# Editing a nanobody against a STAS domain-containing protein

The target is a STAS domain-containing protein from Actinomycetes: MGPSLSRGDVPRLCASLAAALDPDEPRPAYCDVVTVTDPDMVTVDALLRLHLTARRRGHRLRFRGAGPDLLSLLSLTGFLSVLALDGADGA

The starting binder is a nanobody, numbered sequentially along its chain: QVQLVETGGGLVQAGGSLRLSCAASGSTSSLKWVGWFRQAPGKEREFVATIFWAAPISYYADSVKGRFTISRDNGKNMVYLQMHSLKPEDTAIYYCAATTGSSSYNPNKYDYWGQGTQVTVSS

The predicted pose of the binder on its target:
């Protein structure tokens, strides 16, 4: 996932992920977003769709490495509580 | 059709760090997951970590979570395993493996394998 993401790429990415997740072997997964340094609303939409795609296959994504710009966008849009952020929860 | 070559193994003291690299070549566009397994003497190969080829989505074995990080470089067909806080029980041959199928913790689901690189952690 690059610094920004076009709207046209999101459906292909979600379809590829859905095909690559085994619903019979669910396990918490990590989505590393450290390279997301220029996020926009397409970025936020992409993360939400990846989250839902994994959930439908019985997997959970935990997002790690979110930089300040991405965290600000997630806070502003109200999606911080929707996405599971690794390292932000403590423990 | 896919060749995997590991580098970066060696001897390190407990608490130390190593970075393993896996270079993938050939028909890599069909890959879905690339990851690492390890095998200690007298034991079966065990899952370490795997990463999705199209996006940085990864899974980790509980025994390495928080200490190891898997990553990829899209432009170079490289997958890395950064290992920190190494323990003697991490001593093993580490194998890079790749699959065109669903994610799996079972080594039998992986289609392509490297030759392995030795990691030895002394106390």
């Amino acid at each position: 996932m690059g610094p920004s993401l076009s709207r046209g790429d999101v459906p292909r990415l979600c379809a590829s992920l859905a095909a690559a997740l085994d619903p019979d072997e669910p396990r918490p997964a990590y989505c590393d977003v450290v390279t997301v340094t220029d996020p926009d609303m397409v970025t936020v939409d992409a993360l939400l769709r990846l989250h839902l795609t994994a959930r439908r296959r019985g997997h959970r994504l935990r997002f790690r490495g979110a930089g300040p710009d991405l965290l600000s966008l997630l806070s502003l849009t109200g999606f911080l509580s929707v996405l599971a952020l690794d390292g932000a929860d403590g423990a | 059709q896919v060749q995997l070559v590991e580098t970066g193994g060696g001897l390190v003291q407990a608490g130390g760090s190593l970075r393993l690299s896996c270079a993938a070549s050939g028909s890599t566009s069909s890959l879905k997951w690339v990851g690492w397994f390890r095998q200690a003497p007298g034991k079966e190969r065990e899952f370490v970590a795997t990463i999705f080829w199209a996006a940085p989505i990864s899974y980790y074995a509980d025994s390495v979570k928080g200490r190891f990080t898997i990553s990829r470089d899209n432009g170079k067909n490289m997958v890395y395993l950064q290992m920190h806080s190494l323990k003697p029980e991490d001593t093993a041959i580490y194998y890079c493996a790749a699959t065109t199928g669903s994610s799996s913790y079972n080594p039998n689901k992986y289609d392509y394998w490297g030759q392995g690189t030795q990691v030895t952690v002394s106390s």

Every structure and binding effect described here is computed, not measured.

## Ala54Ser

Q: Will Ala54Ser let the binder engage the target more strongly?

A: No, about as strongly, by prediction. In the binder's CDR2 loop, alanine grazes target Leu13, and serine only brushes Leu13 and Ser16. Elsewhere, binder Tyr105 loses its hydrogen bond to target Arg27. The starting design remains the reference, the best so far, on which each mutant is built.

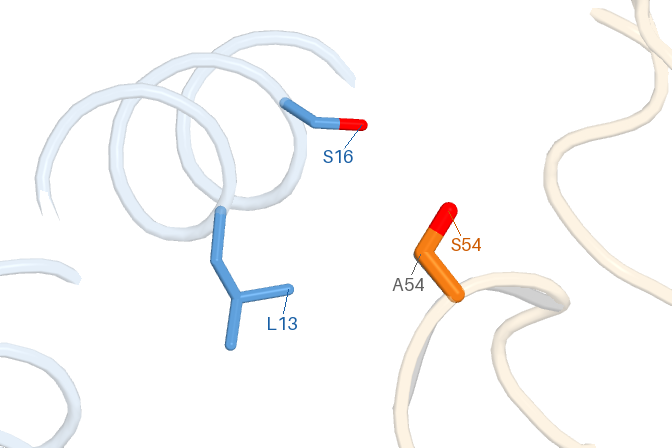
Ala54Ser, with the old side chain gray, the new one orange, and target Leu13 and Ser16 blue. Each close-up shows one of several predicted models, with close polar atoms joined by dashes; the description keeps to bonds found in a majority of the models.

## Ser58Thr+Tyr105His

Q: Does Ser58Thr+Tyr105His improve, impair or maintain binding?

A: It is predicted to maintain it. Thr58 in CDR2 keeps the backbone hydrogen bond with target Tyr30. His105 in CDR3, like tyrosine, lies against target Arg27 and hydrogen-bonds to it. The new residues appear to do the old jobs, and neither is kept.

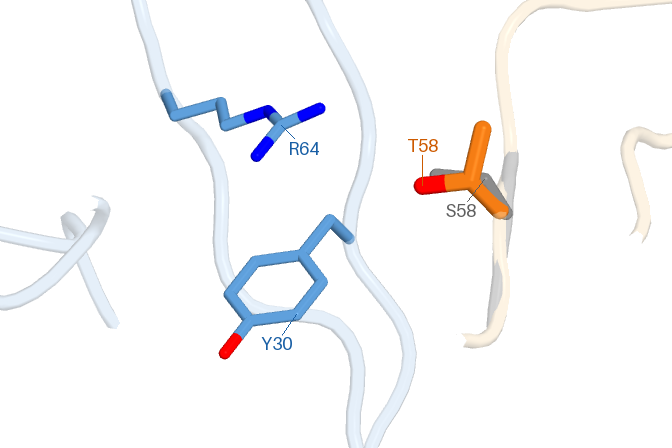
Ser58Thr beside target Tyr30 and Arg64.

## Phe52Ala+Tyr105Lys

Q: What's the binding outcome of Phe52Ala+Tyr105Lys?

A: A predicted reduction. Phe52 in CDR2 covers Ser16, Leu17 and Ala20 on a target helix, while alanine hardly reaches Ala20. Binder Lys32 and Trp33 lose their hold on that residue too. The new Lys105 forms a salt bridge with target Glu25 but sits near the like charge of Arg27. Either edit could be responsible, and both are dropped.

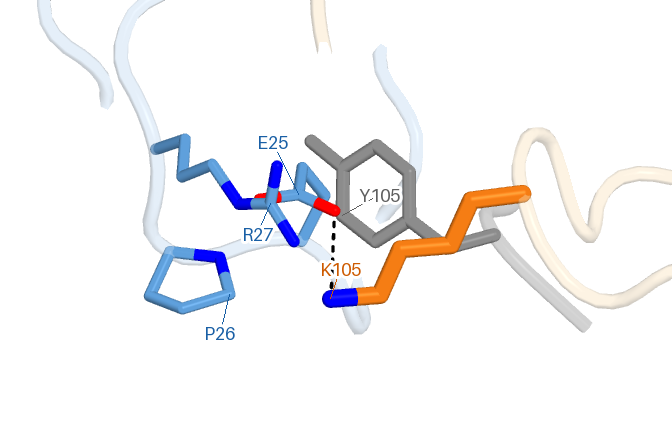
Tyr105Lys beside target Glu25, Pro26 and Arg27.

## Ala55Leu

Q: Does Ala55Leu leave the target bound more firmly than the reference does?

A: Yes, more firmly, as modelled. Alanine at this CDR2 position contacts target Leu13, whereas leucine reaches both Leu13 and Leu50, probably burying more hydrophobic surface. Binder Tyr105 also gains contact with target Glu25. This mutant becomes the reference.

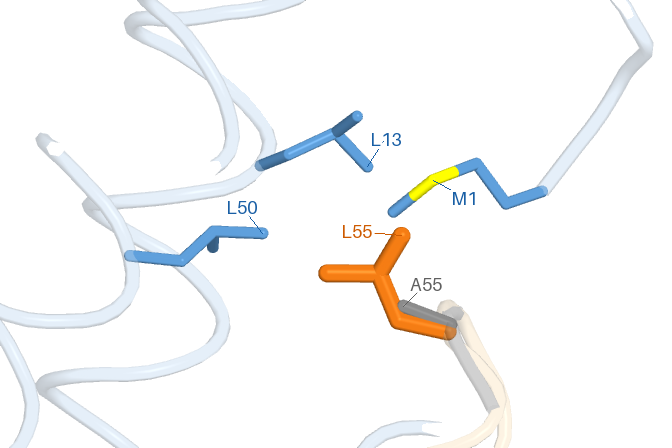
Ala55Leu among target Met1, Leu13 and Leu50.

## Lys32Asn+Ser104Val

Q: Will Lys32Asn+Ser104Val make the binder hold the target more strongly?

A: Yes, stronger binding is predicted. Asn32 in CDR1 rests on target Ala20 as lysine does, and Val104 in CDR3, like serine, only skims target Glu25. The contacts do not explain the gain, and neither edit can be credited alone. Both carry forward.

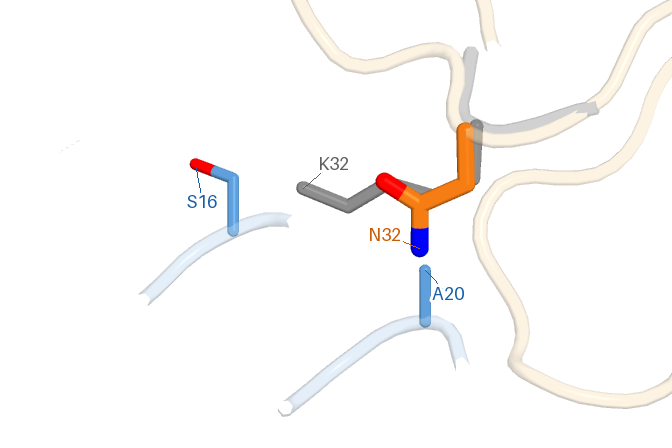
Lys32Asn beside target Ser16 and Ala20.

## Pro56Leu

Q: Is Pro56Leu likely to improve, impair or maintain binding?

A: It is predicted to impair it greatly. Leucine keeps this CDR2 position's packing and backbone hydrogen bond with target Asp32 but loses target Met1, while binder Tyr60 gains contact with target Arg64. Proline's ring may both fit against Met1 and hold the loop in shape. Proline stays.

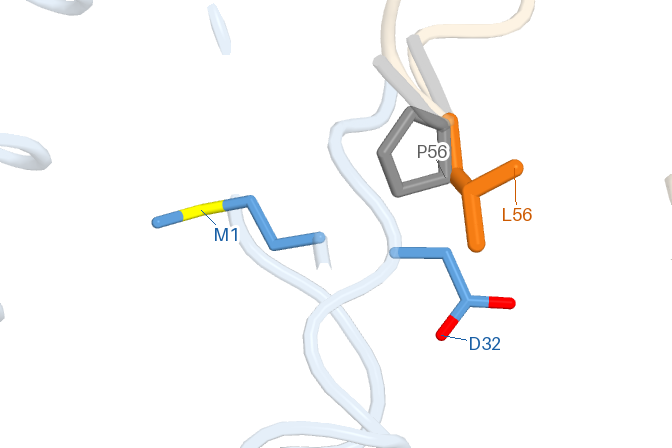
Pro56Leu beside target Met1 and Asp32.

## Ala54Ser

Q: What does Ala54Ser do to binding now that binder Leu55 is next door?

A: No meaningful shift is predicted. Alanine and serine each just brush target Leu13, so the added hydroxyl seems to find no useful partner. The reference is unchanged.

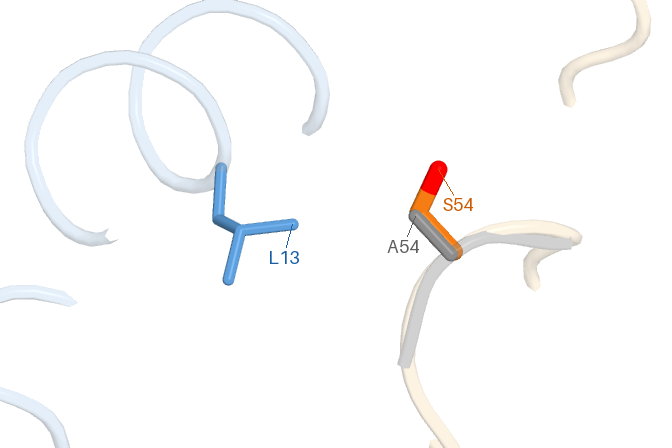
Ala54Ser beside target Leu13.

## Tyr59Phe+Tyr105Ala

Q: Is the target bound more firmly with Tyr59Phe+Tyr105Ala?

A: Yes, more firmly, by prediction. Phe59 in CDR2 gives up a hydrogen bond to target His59 but still lies against it and against target Leu21, Arg27, Pro28 and Ala29. Ala105 in CDR3 sheds tyrosine's packing with target Glu25 and Arg27. The lost contacts appear dispensable, though they do not reveal the source of the gain. Both edits join the reference.

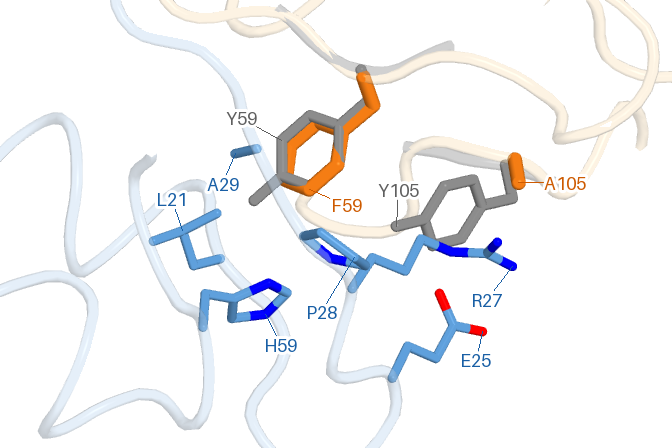
Tyr59Phe+Tyr105Ala among target Leu21, Glu25, Arg27, Pro28, Ala29 and His59.

## Gly101Asn

Q: Will Gly101Asn let the binder engage the target more strongly?

A: No, less strongly, as computed. Either residue at this CDR3 position only grazes target Ala20, and binder Tyr60 gains contact with target Arg64, so the contacts leave the loss unexplained. The loop may need a backbone shape that glycine adopts most easily. The edit is dropped.

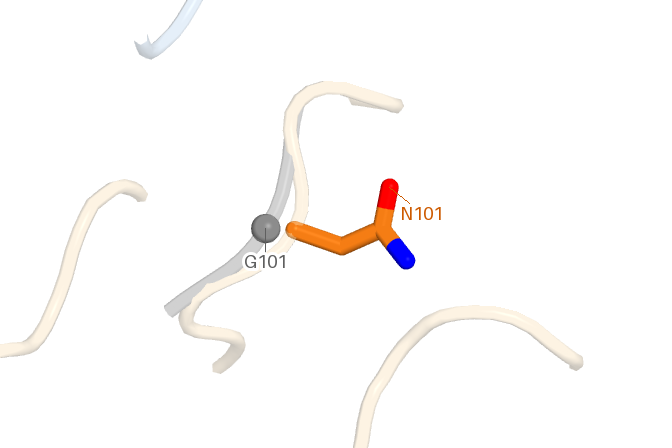
Gly101Asn, with no target residue close enough to be drawn.

## Phe59Ile

Q: Should we expect Phe59Ile to improve, impair or maintain binding?

A: Expect it to improve binding. Isoleucine keeps contact with target Arg27 and Ala29 while letting go of Leu21, Pro28 and His59. Neighbouring binder Ser58 gains a hydrogen bond to the backbone of target Tyr30. A smaller, beta-branched side chain may help CDR2 settle along this target strand. This mutant is the new reference.

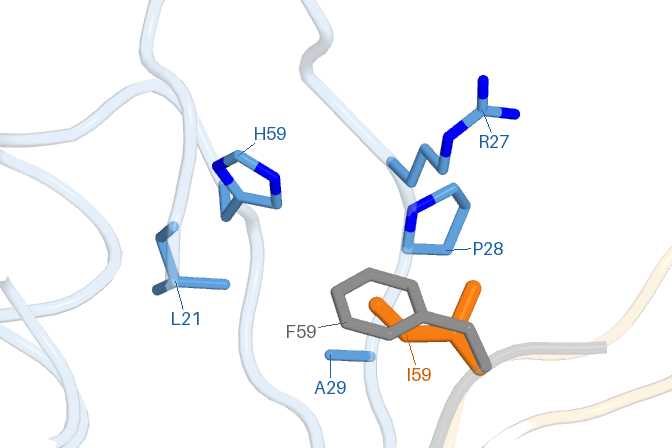
Phe59Ile among target Leu21, Arg27, Pro28, Ala29 and His59.

## Asn32Tyr+Ala54Asp

Q: What's the binding outcome of Asn32Tyr+Ala54Asp?

A: No meaningful shift in predicted binding. Tyr32 in CDR1 extends its contact from target Ala20 to Ala19, while Asp54 in CDR2 only skims target Arg12, Leu13 and Ser16, forming no salt bridge. These additions may be too peripheral to matter, and neither edit is kept.

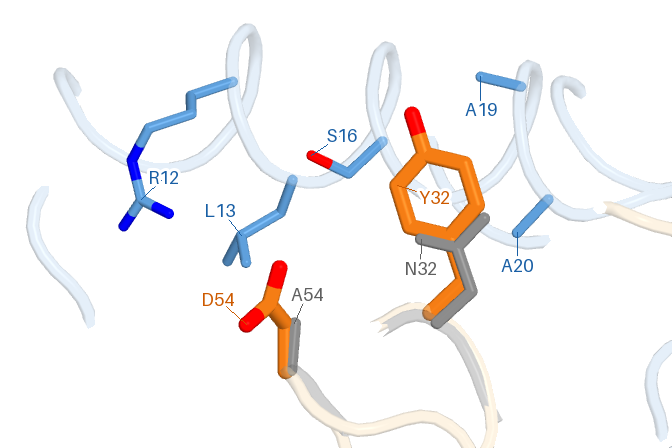
Asn32Tyr+Ala54Asp along target Arg12, Leu13, Ser16, Ala19 and Ala20.

## Ser102Gly

Q: Does Ser102Gly leave the target held more firmly?

A: No, less firmly, as modelled. Serine in CDR3 nestles against target Ala20, Leu21 and Asp22, where the helix gives way to a loop. Glycine trades that packing for a backbone hydrogen bond with Asp22, which apparently does not compensate. Serine stays.

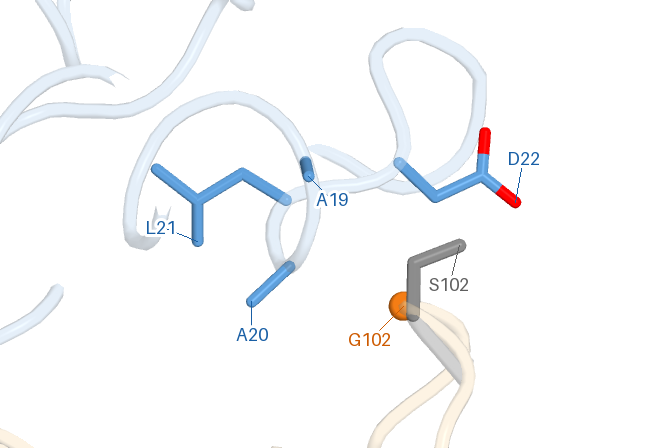
Ser102Gly beside target Ala19, Ala20, Leu21 and Asp22.

## Pro56Met

Q: Will Pro56Met strengthen the binder's hold on the target?

A: No, a weaker hold is predicted. Methionine preserves the backbone hydrogen bond with target Asp32 but loses proline's packing against it and Met1, although binder Val104 gains contact with target Arg27. Like leucine, it suggests that hydrophobic bulk cannot replace the compact ring. The reference stands.

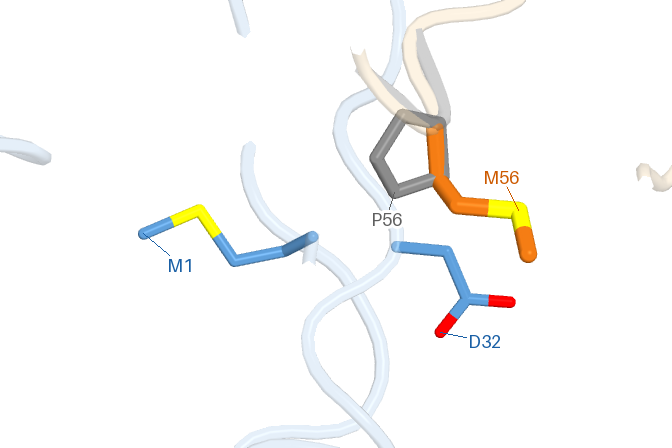
Pro56Met beside target Met1 and Asp32.

## Phe52Ser+Leu55Ile

Q: Does Phe52Ser+Leu55Ile improve, impair or maintain binding?

A: It is predicted to impair it. Binder Ser52 finds no lasting contact, and Ile55 keeps target Leu13 but misses Leu50. CDR1 loses contacts with target Ala20 and Leu21, while binder framework residues Phe47 and Tyr60 gain them with target Arg27 and Pro28, respectively. The binder may shift as its grip on the helix loosens. Neither edit is isolated, and both are dropped.

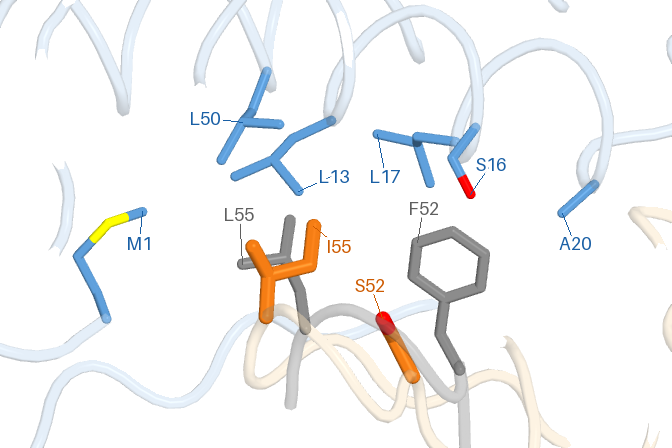
Phe52Ser+Leu55Ile among target Leu13, Ser16, Leu17, Ala20 and Leu50.

## Phe52Leu+Ser103Thr

Q: What happens to binding with Phe52Leu+Ser103Thr?

A: A reduction is predicted. Binder Leu52 reaches target Ala20 but not Ser16 or Leu17, and Thr103 in CDR3 loses serine's hydrogen bond to target Glu25. Binder Ser58 also loses one hydrogen bond to the backbone of target Tyr30. Leucine may be too small to replace the ring, but either edit could contribute. Neither is kept.

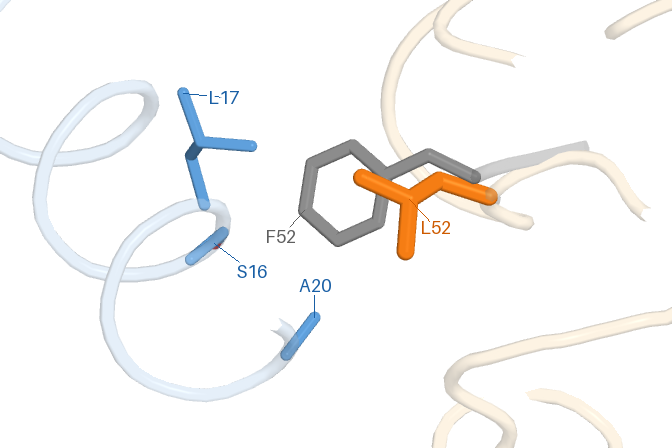
Phe52Leu beside target Ser16, Leu17 and Ala20.

## Pro56Gly+Ser103Pro

Q: Does Pro56Gly+Ser103Pro bind the target more firmly than the reference does?

A: No, far less firmly, by prediction. Binder Gly56 keeps the backbone hydrogen bond with target Asp32 but none of the packing, and Pro103 loses the bond to target Glu25. CDR1 loses contacts with target Ala20 and Leu21, while binder Phe47, Phe52 and Ile59 make new ones. Loosening one loop while stiffening another may disturb the fit. The reference stands.

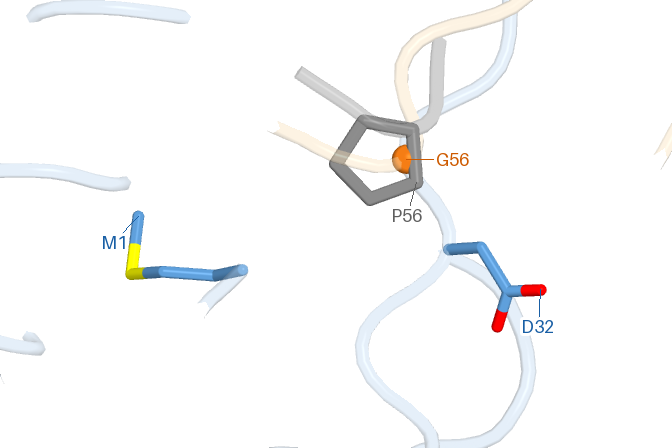
Pro56Gly beside target Met1 and Asp32.

## Gly101Asp+Ser102Tyr

Q: Will Gly101Asp+Ser102Tyr let the binder engage the target more strongly?

A: No, much less strongly, as computed. Binder Asp101 makes no stable contact, and Tyr102 lies on target Ala19 instead of Ala20, Leu21 and Asp22. CDR1 loses contacts with target Ala20 and Leu21 as the framework gains others at target Arg27 and Pro28. The bulkier CDR3 may push the binder into a different position. Both edits are dropped.

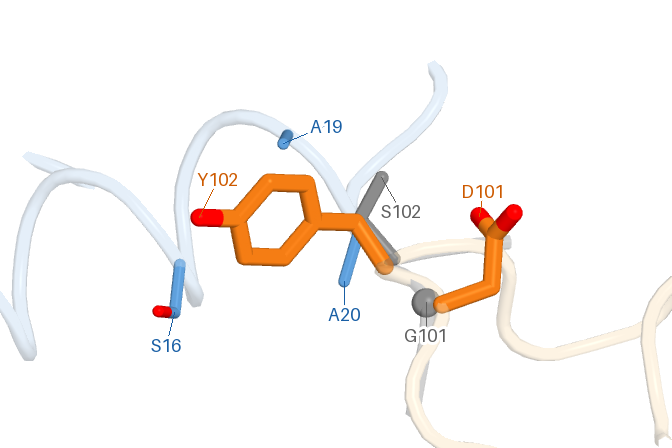
Gly101Asp+Ser102Tyr near target Ser16, Ala19 and Ala20, with the old binder laid onto the new pose.

## Gly101Glu

Q: Is Gly101Glu likely to improve, impair or maintain binding?

A: It is expected to impair it. Glutamate, like glycine, only brushes target Ala20, so the contacts offer no explanation. Since neutral asparagine also fares worse, losing glycine's backbone freedom is a likelier cause than charge alone. Glycine stays.

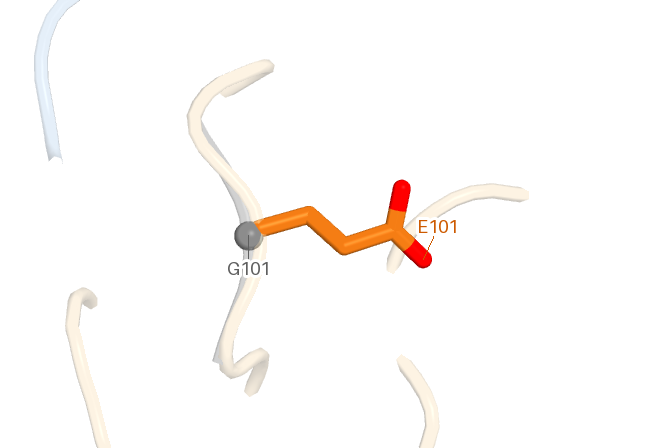
Gly101Glu, with no target residue near enough to show.

## Pro56Gly+Ser58Thr

Q: What's the binding outcome of Pro56Gly+Ser58Thr?

A: A predicted reduction. Binder Gly56 loses the packing with target Met1 and Asp32, along with the backbone hydrogen bond to Asp32. Binder Thr58 keeps its bonds to target Tyr30 but loses the one to Arg64. Earlier mutants point to the missing proline, although this pair cannot separate the effects. Neither edit is kept.

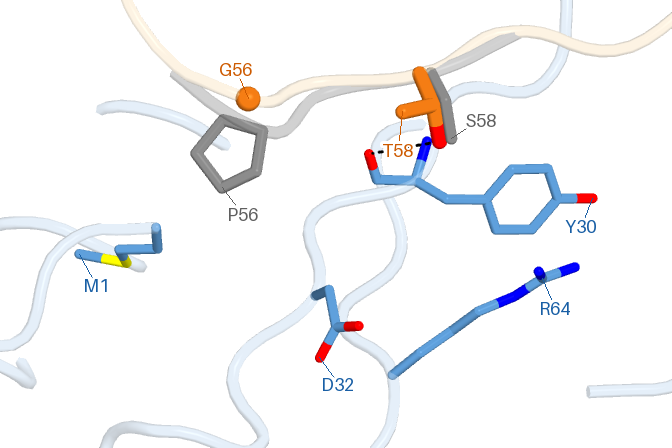
Pro56Gly+Ser58Thr beside target Met1, Tyr30, Asp32 and Arg64.

## Lys32Asn+Ala55Leu+Tyr59Ile+Ser104Val+Tyr105Ala

The best design overall carries these edits. It is predicted to bind far better than the starting nanobody, and its interface is modelled with confidence.

Its sequence is: QVQLVETGGGLVQAGGSLRLSCAASGSTSSLNWVGWFRQAPGKEREFVATIFWALPISIYADSVKGRFTISRDNGKNMVYLQMHSLKPEDTAIYYCAATTGSSVANPNKYDYWGQGTQVTVSS

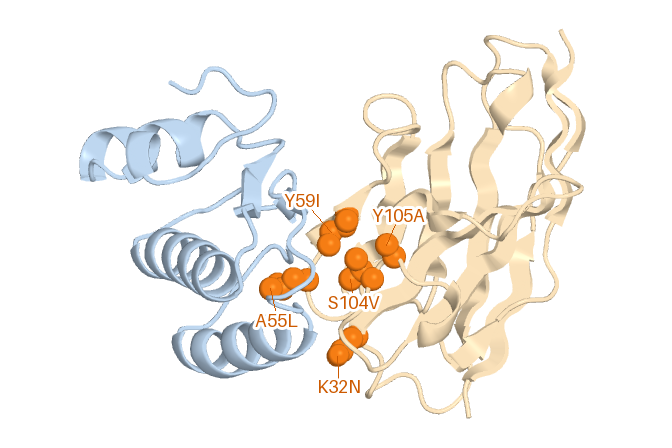
The final complex, with the target pale blue, the binder pale orange and side chains that differ from the start as orange spheres.

## What this target wants from a binder

The predictions favor a CDR2 that lays hydrophobic side chains on the target's helices. Binder position 55 suits leucine, which spans target Leu13 and Leu50. Position 52 appears to need a broad ring over target Ser16, Leu17 and Ala20, though its smaller replacements all come with a second edit. Binder Trp33 and Ile57 add packing nearby but are untested.

Along the target strand from Pro28 to Asp32, the predictions favor backbone pairing, with the binder supplying proline at 56, a small hydroxyl side chain at 58 and isoleucine rather than an aromatic ring at 59. Framework Tyr60 and Lys65, also untested, rest on target Tyr30.

In CDR3, they favor small residues: glycine at 101, serine at 102 against the end of the target helix, and possibly serine at 103 to bond with target Glu25. Binder position 105 needs no large side chain, and polar replacements at 54 bring no evident gain.

For predicted binding, the things to avoid are replacing binder Pro56 or Gly101, shrinking Phe52 and stripping the side chain from Ser102. Edits that pull Trp33 away from target Ala20 and Leu21 also go with weaker predicted binding, even when new contacts appear elsewhere.